Nanobody variants against Enterocin A Immunity

The target is Enterocin A Immunity from Streptococcus.

Target sequence: MLFTKNRKKRDEYYQQIDRIYNNDSIIISSKLREELLTSAKGLQKGDQISYLAFKLYPFVCDEVLKNKSDELISFKKYLEKTRWKYYWGSVVRA

Starting nanobody, numbered sequentially: QLQLVESGGGLVQAGGSLRLSCTASGRTYRMGWFRQGPGKEREFVALIGGNGRSTYYADSVKGRFTISRDNAKNTLYLQMNSLKSEDTAVYYCAAERRAPLPKPPQTYWGKGTRVTVSS

A model of the two together, with the target as the first chain:
């Protein structure tokens, strides 16, 4: 059974990666395209969003350096915020 | 099945110009041009985003070739200026159709149109 709050966050994550993957206004590298597909597969398998965002973030940082678009910069900010739960969870675990 | 039909190839003297067209049988996302010269591997030429705003070119054609598209006509274009003998190749149209993530988009290829640049 899906909780309404968790479903909304998972739907947002899907919409965010889809917006970049299928964006008509930008061309992204083959590497970032592969990583977006991998992230979508992880989402489908039920992986935690913060973990998925943590894994994807470095590739988006690299892409922004090559191609500064408002869409990529906004996506980078979204991932940075979303990965914080995973990062802090790793730091505070015994 | 998406079909892509190229046209506009032919024989042209060095320094000349040609315009290639590729008509798709349906709506497409990213589209591009590739080419294969005699005895060579197929190589990237140019790529254009779904709405036509973003383009990307191979270094060997930058400044001489212009990719564009008319989405109302489902047609991709390649304007080739200042042609060189090295541009002699079969030129292939490529297009993607969107698929919902995590399915990868499906890529379709045309049969190609021959361009011969004589000295």
């Amino acid at each position: 059974m899906l909780f309404t709050k968790n479903r909304k966050k998972r739907d947002e994550y899907y919409q965010q990666i889809d917006r970049i993957y299928n964006n008509d206004s930008i061309i992204i590298s083959s590497k970032l395209r592969e990583e977006l597909l991998t992230s979508a597969k992880g989402l489908q398998k039920g992986d935690q969003i913060s973990y998925l965002a943590f894994k994807l973030y470095p590739f988006v940082c690299d892409e922004v350096l090559k191609n500064k678009s408002d869409e990529l910069i906004s996506f980078k900010k979204y991932l940075e915020k979303t990965r914080w739960k995973y990062y802090w969870g790793s730091v505070v675990r015994a | 099945q998406l079909q892509l039909v190229e046209s506009g190839g032919g024989l042209v003297q060095a320094g000349g110009s040609l315009r290639l067209s590729c008509t798709a049988s349906g709506r497409t996302y990213r589209m591009g041009w590739f080419r294969q010269g005699p005895g060579k591997e197929r190589e990237f030429v140019a790529l254009i985003g779904g709405n036509g705003r973003s383009t990307y070119y191979a270094d060997s054609v930058k400044g001489r070739f212009t990719i564009s598209r008319d989405n109302a006509k489902n047609t991709l274009y390649l304007q080739m200026n200042s042609l060189k003998s090295e541009d002699t190749a079969v030129y292939y149209c490529a297009a993607e159709r969107r698929a919902p993530l995590p399915k990868p988009p499906q890529t379709y290829w045309g049969k190609g149109t021959r361009v011969t640049v004589s000295s």

Every structure and binding outcome here is computed, and none is measured.

What does G49I+S54W do to the binder? G49 grazes target D24 and I27, while S54 hydrogen-bonds to the target's S25 backbone and rests against I26 and I27.

Result: The variant is predicted to bind far worse than the starting baseline, and no reliable pose emerges. Two bulky replacements may crowd this target loop.

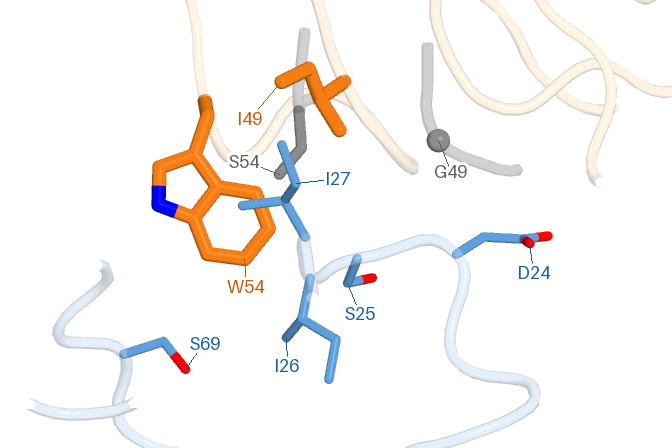
G49I+S54W beside target D24 to I27, with old side chains gray, new ones orange and target residues blue. These views use one predicted model apiece and draw its polar contacts as dashes; some don't hold up in repeat predictions, and the text doesn't count them.

How does N51R+Y56R fare? Binder N51 lies against target D24 and S25, hydrogen-bonding to both, and Y56 skims target I27.

Result: It ranks about level, so the baseline stays. R51 keeps both hydrogen bonds and R56 adds one to the target's I27 backbone, without evident benefit.

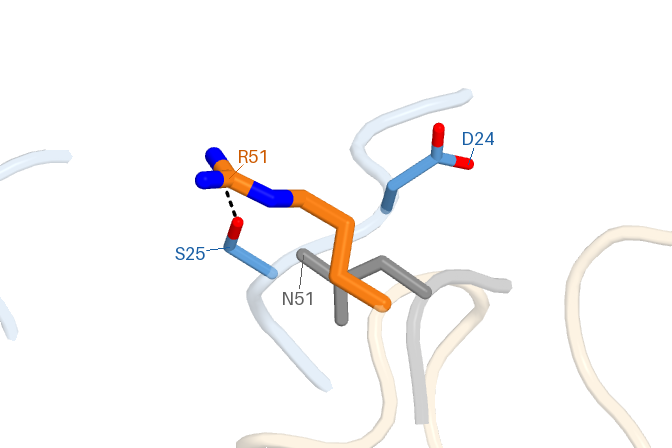
N51R with target D24 and S25.

What follows from G50Y+P102E? Binder G50 shares a backbone hydrogen bond with target D24, and P102 sits against target A40, K41 and Q44.

Result: The pair is expected to reduce affinity sharply. Without a dependable pose the cause is uncertain, though charged glutamate may suit that helical surface less than compact proline.

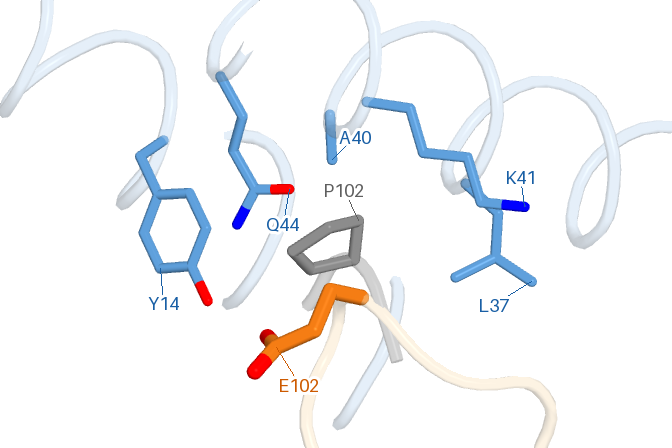
P102E near target A40, K41 and Q44.

What about K103V+P105W? Binder K103 brushes target L37, and P105 leans on target Y21.

Result: This variant ranks worse and cannot be placed with confidence. Tryptophan may be too large there, but the lost lysine could also matter.

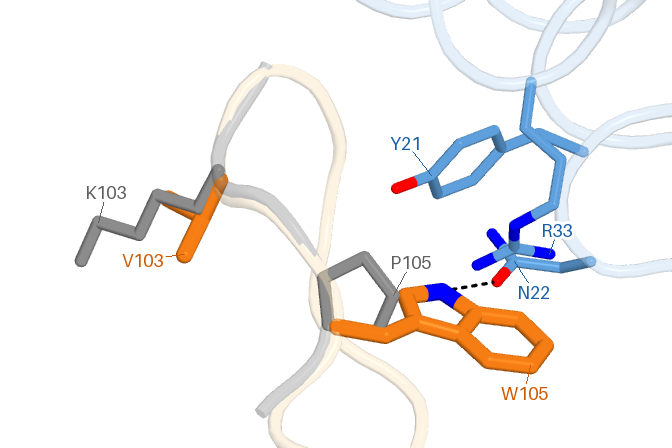
K103V+P105W with target Y21, N22 and R33.

What does G49S do alone? Binder G49 has only faint contact with target D24 and I27.

Result: It is predicted to bind far better and becomes the baseline. S49 hydrogen-bonds to the backbone of target D24 and nestles against S25. A small hydroxyl side chain apparently reaches the loop without crowding it.

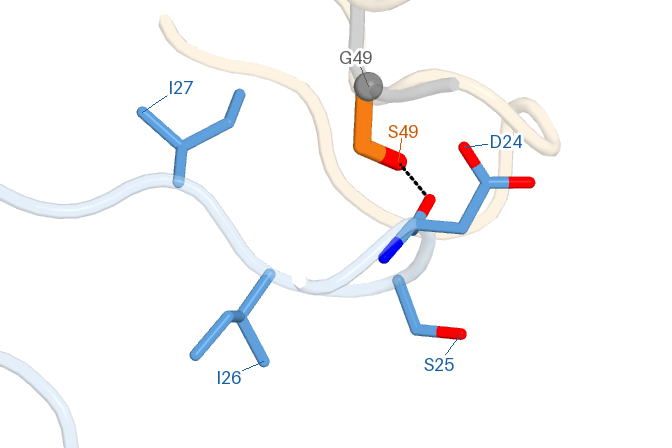
G49S beside target D24 to I27.

How does R53S+L101P compare? Binder R53 grazes target S25. L101 hydrogen-bonds through its backbone to target Y14 and lies among Y14, I17, D18, Y21, L37 and A40.

Result: Predicted binding is essentially unchanged, and neither substitution is kept. P101 retains most contacts but loses target L37 and A40. Binder S53 gains a hydrogen bond to target S25 as binder N51 loses one, so the changes may offset each other.

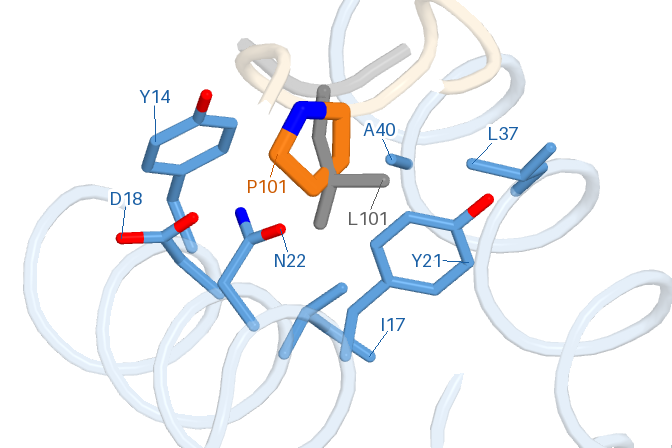
L101P among target Y14, I17, D18 and Y21.

What happens with R53Q+P102W? Binder R53 scarcely reaches target S25, while P102 meets target A40, K41 and Q44.

Result: The combination is computed to be strongly unfavorable. Q53 rests on target S25, and W102 trades target A40 and K41 for Y14. Binder P105 leaves target Y21, and binder N51 loses its bond to target S25. The large ring may displace the binder loop, though its effect is not isolated.

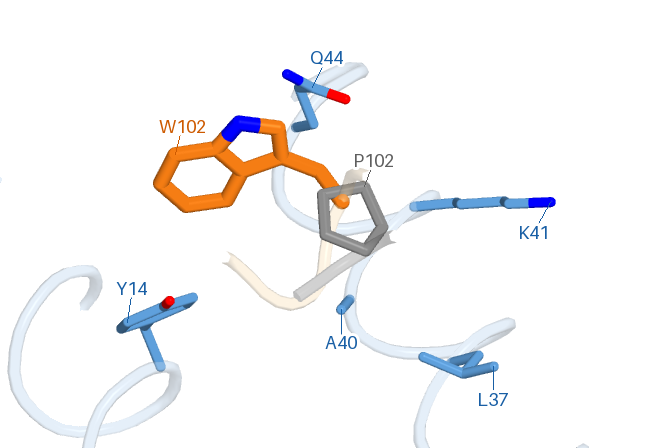
P102W near target Y14, A40, K41 and Q44.

Where does Y29R+P105I rank? Binder Y29 hydrogen-bonds to the target backbone at Y21 and N23 and touches N22 and N23. P105 rests on target Y21.

Result: It ranks better, and both substitutions join G49S in the baseline. R29 bonds to the backbone of target N22, and I105 adds a bond from its own backbone to target Y21. Binder R98 switches its salt bridge from target D24 to D18, and binder S49 moves its bond from target D24 to S25. The gain may reflect this wider rearrangement.

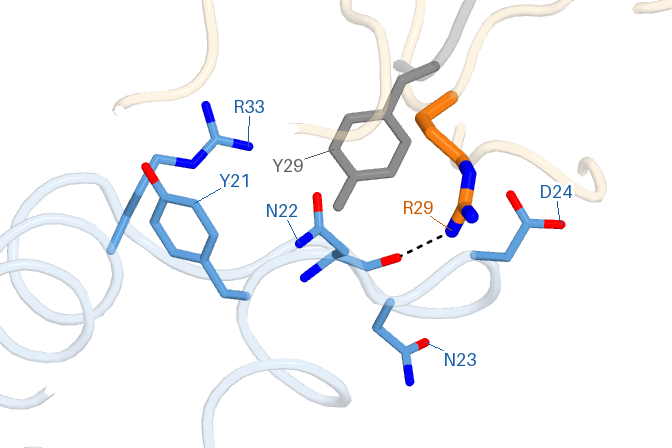
Y29R with target Y21 to D24 and R33.

What is the effect of G50D+S54T? Binder G50 pairs backbones with target D24, and S54 bonds to the target's S25 backbone and touches I27.

Result: The variant is predicted to bind worse. D50 places a negative charge near target D24, which probably repels it. T54 touches target S25 but lacks serine's hydrogen bond, and binder R29 and S49 lose theirs too.

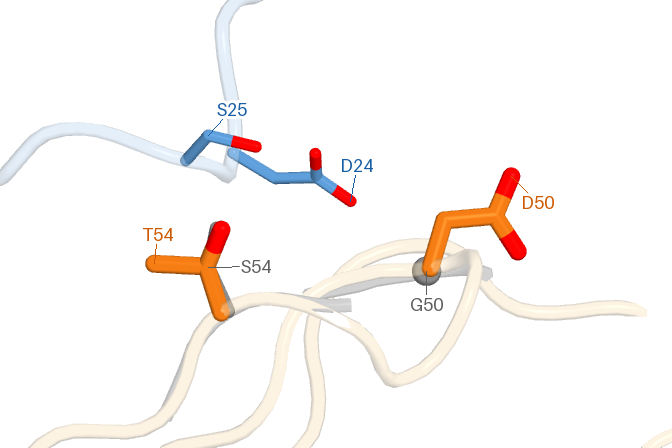
G50D+S54T at target D24 and S25, with the old binder laid onto the new pose.

How does R29S+Q106K fare? Binder R29 bonds to the backbone of target N22, while Q106 has no lasting target contact.

Result: Little change in affinity is expected, and the baseline stands. S29 only brushes target D24, and K106 makes no steady contact. Binder R98 takes up the bond to target N22, perhaps compensating, but gives up its salt bridge.

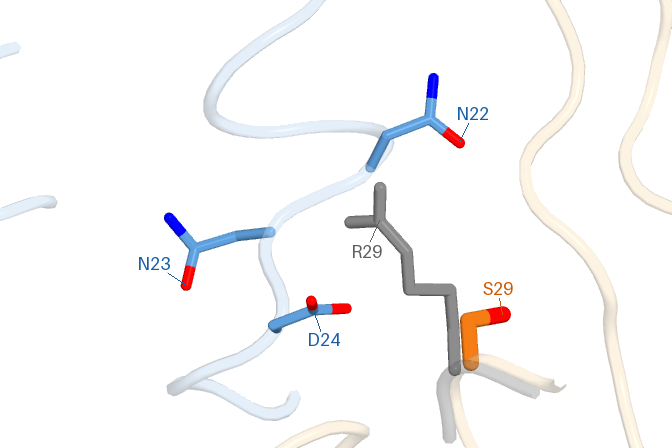
R29S near target N22, N23 and D24.

What does S49Y+L101F bring? Binder S49 bonds to the backbone of target S25, and L101 occupies the target patch around Y14, I17 and Y21.

Result: It ranks far worse, with no trustworthy pose. Either aromatic ring may exceed the room available.

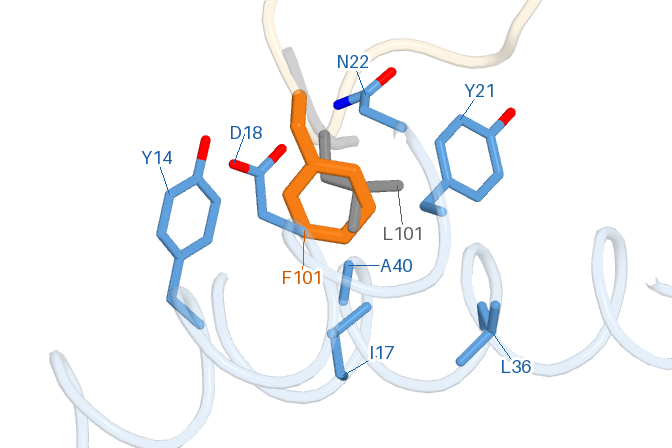
L101F among target Y14, I17, Y21 and A40.

What about P104M alone? Binder P104 lightly touches target Y21 and L37.

Result: This substitution is computed to be highly unfavorable, leaving the pose uncertain. Such slight contacts do not explain the loss, so proline's rigidity may be what holds the binder loop in shape.

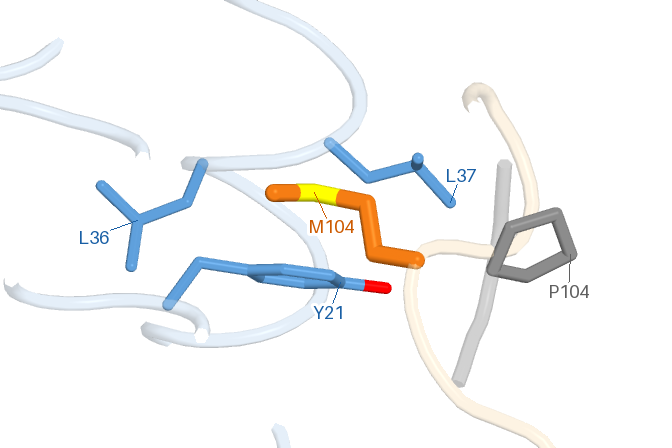
P104M laid onto the earlier pose, near target Y21, L36 and L37.

How does L47R+S54R compare? Binder L47 and S54 both lie against target I27, and S54 also bonds to the target's S25 backbone.

Result: A large reduction in affinity is expected. R54 keeps the bond but leaves target I27, which R47 hardly reaches, and binder S49 loses its hold on target S25. Long, charged side chains seem poorly suited to covering an isoleucine.

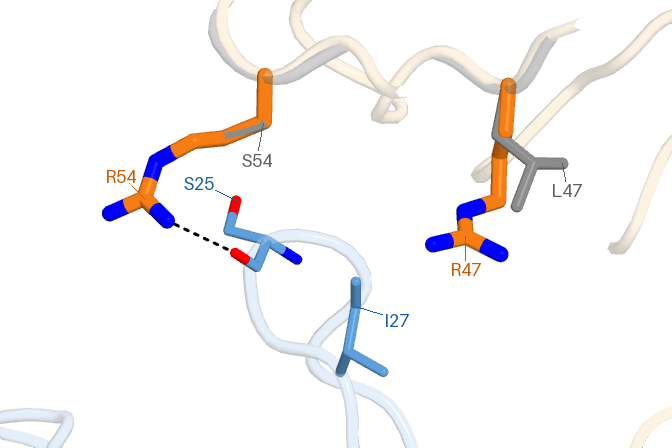
L47R+S54R at target S25 and I27, with the old binder laid onto the new pose.

What follows from R29T+G50R? Binder R29 and G50 hydrogen-bond to the target backbone at N22 and D24, respectively.

Result: The variant ranks about the same and is not carried forward. T29 has no steady contact, while R50 keeps the backbone bond and lies against target D24. Position 50 can apparently take a long side chain, at least a positive one.

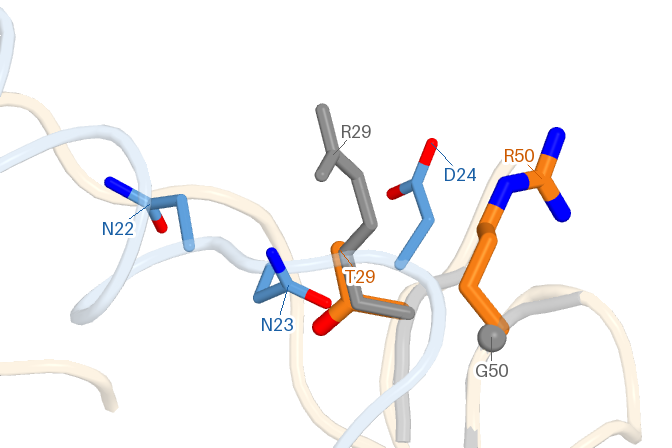
R29T+G50R with target N22, N23 and D24.

What happens with R30Q+L101T? Binder R30 touches target I27 and sits near the like charge of target R33. L101 covers the target patch around Y14, I17 and Y21.

Result: The pair is predicted to bind far worse and yields no convincing pose. Short, polar threonine may cover that largely hydrophobic patch poorly, although R30Q could contribute.

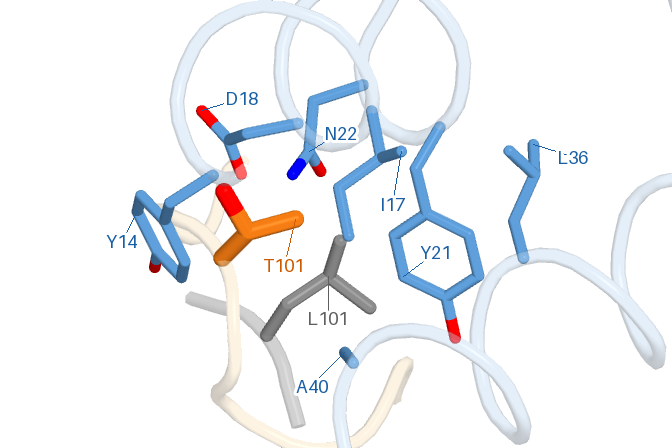
L101T laid onto the earlier pose, among target Y14, I17 and Y21.

Where does I105P+Q106K rank? Binder I105 touches and hydrogen-bonds to target Y21, and Q106 makes no persistent contact.

Result: It ranks better and becomes the baseline. The restored P105 still rests on target Y21, and K106 has no steady partner. Binder S49 bonds to target D24 again, and binder S54 adds contact with target I26. Proline may stiffen the loop usefully, but the contacts do not settle which substitution helps.

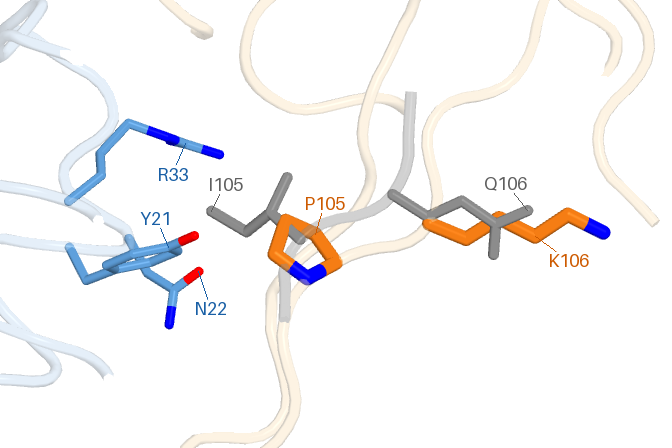
I105P+Q106K with target Y21, N22 and R33.

The best design overall carries Y29R+G49S+Q106K. It is predicted to bind far better than the start, with a confidently modelled interface.

Final sequence: QLQLVESGGGLVQAGGSLRLSCTASGRTRRMGWFRQGPGKEREFVALISGNGRSTYYADSVKGRFTISRDNAKNTLYLQMNSLKSEDTAVYYCAAERRAPLPKPPKTYWGKGTRVTVSS

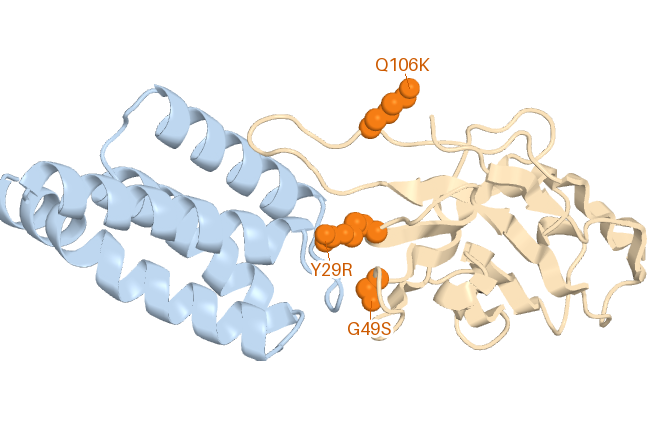
The final complex, with the target pale blue, the binder pale orange and side chains that differ from the start as orange spheres.

The predictions favor a binder that holds two parts of this target. Along the target's D24 to I27 loop, they favor serine at binder position 49, the only gain traced to a single substitution. Binder positions 50 and 51 supply backbone hydrogen bonds, small polar S54 adds another bond, and hydrophobic L47 covers target I27.

On the target's helices, they favor a nonpolar, nonaromatic residue at binder 101 (leucine, with proline tolerated) and prolines at 102, 104 and 105. Binder E96 and R98 form salt bridges with target R33 and D18, though neither is varied, and binder position 29 accepts several side chains.

The predictions argue against replacing binder P104 with methionine. Less firmly, because these substitutions come in pairs, they disfavor bulk at binder 49, 54 and 102, tryptophan at 105, arginine at 47, phenylalanine or threonine at 101, and a negative charge at 50 beside target D24.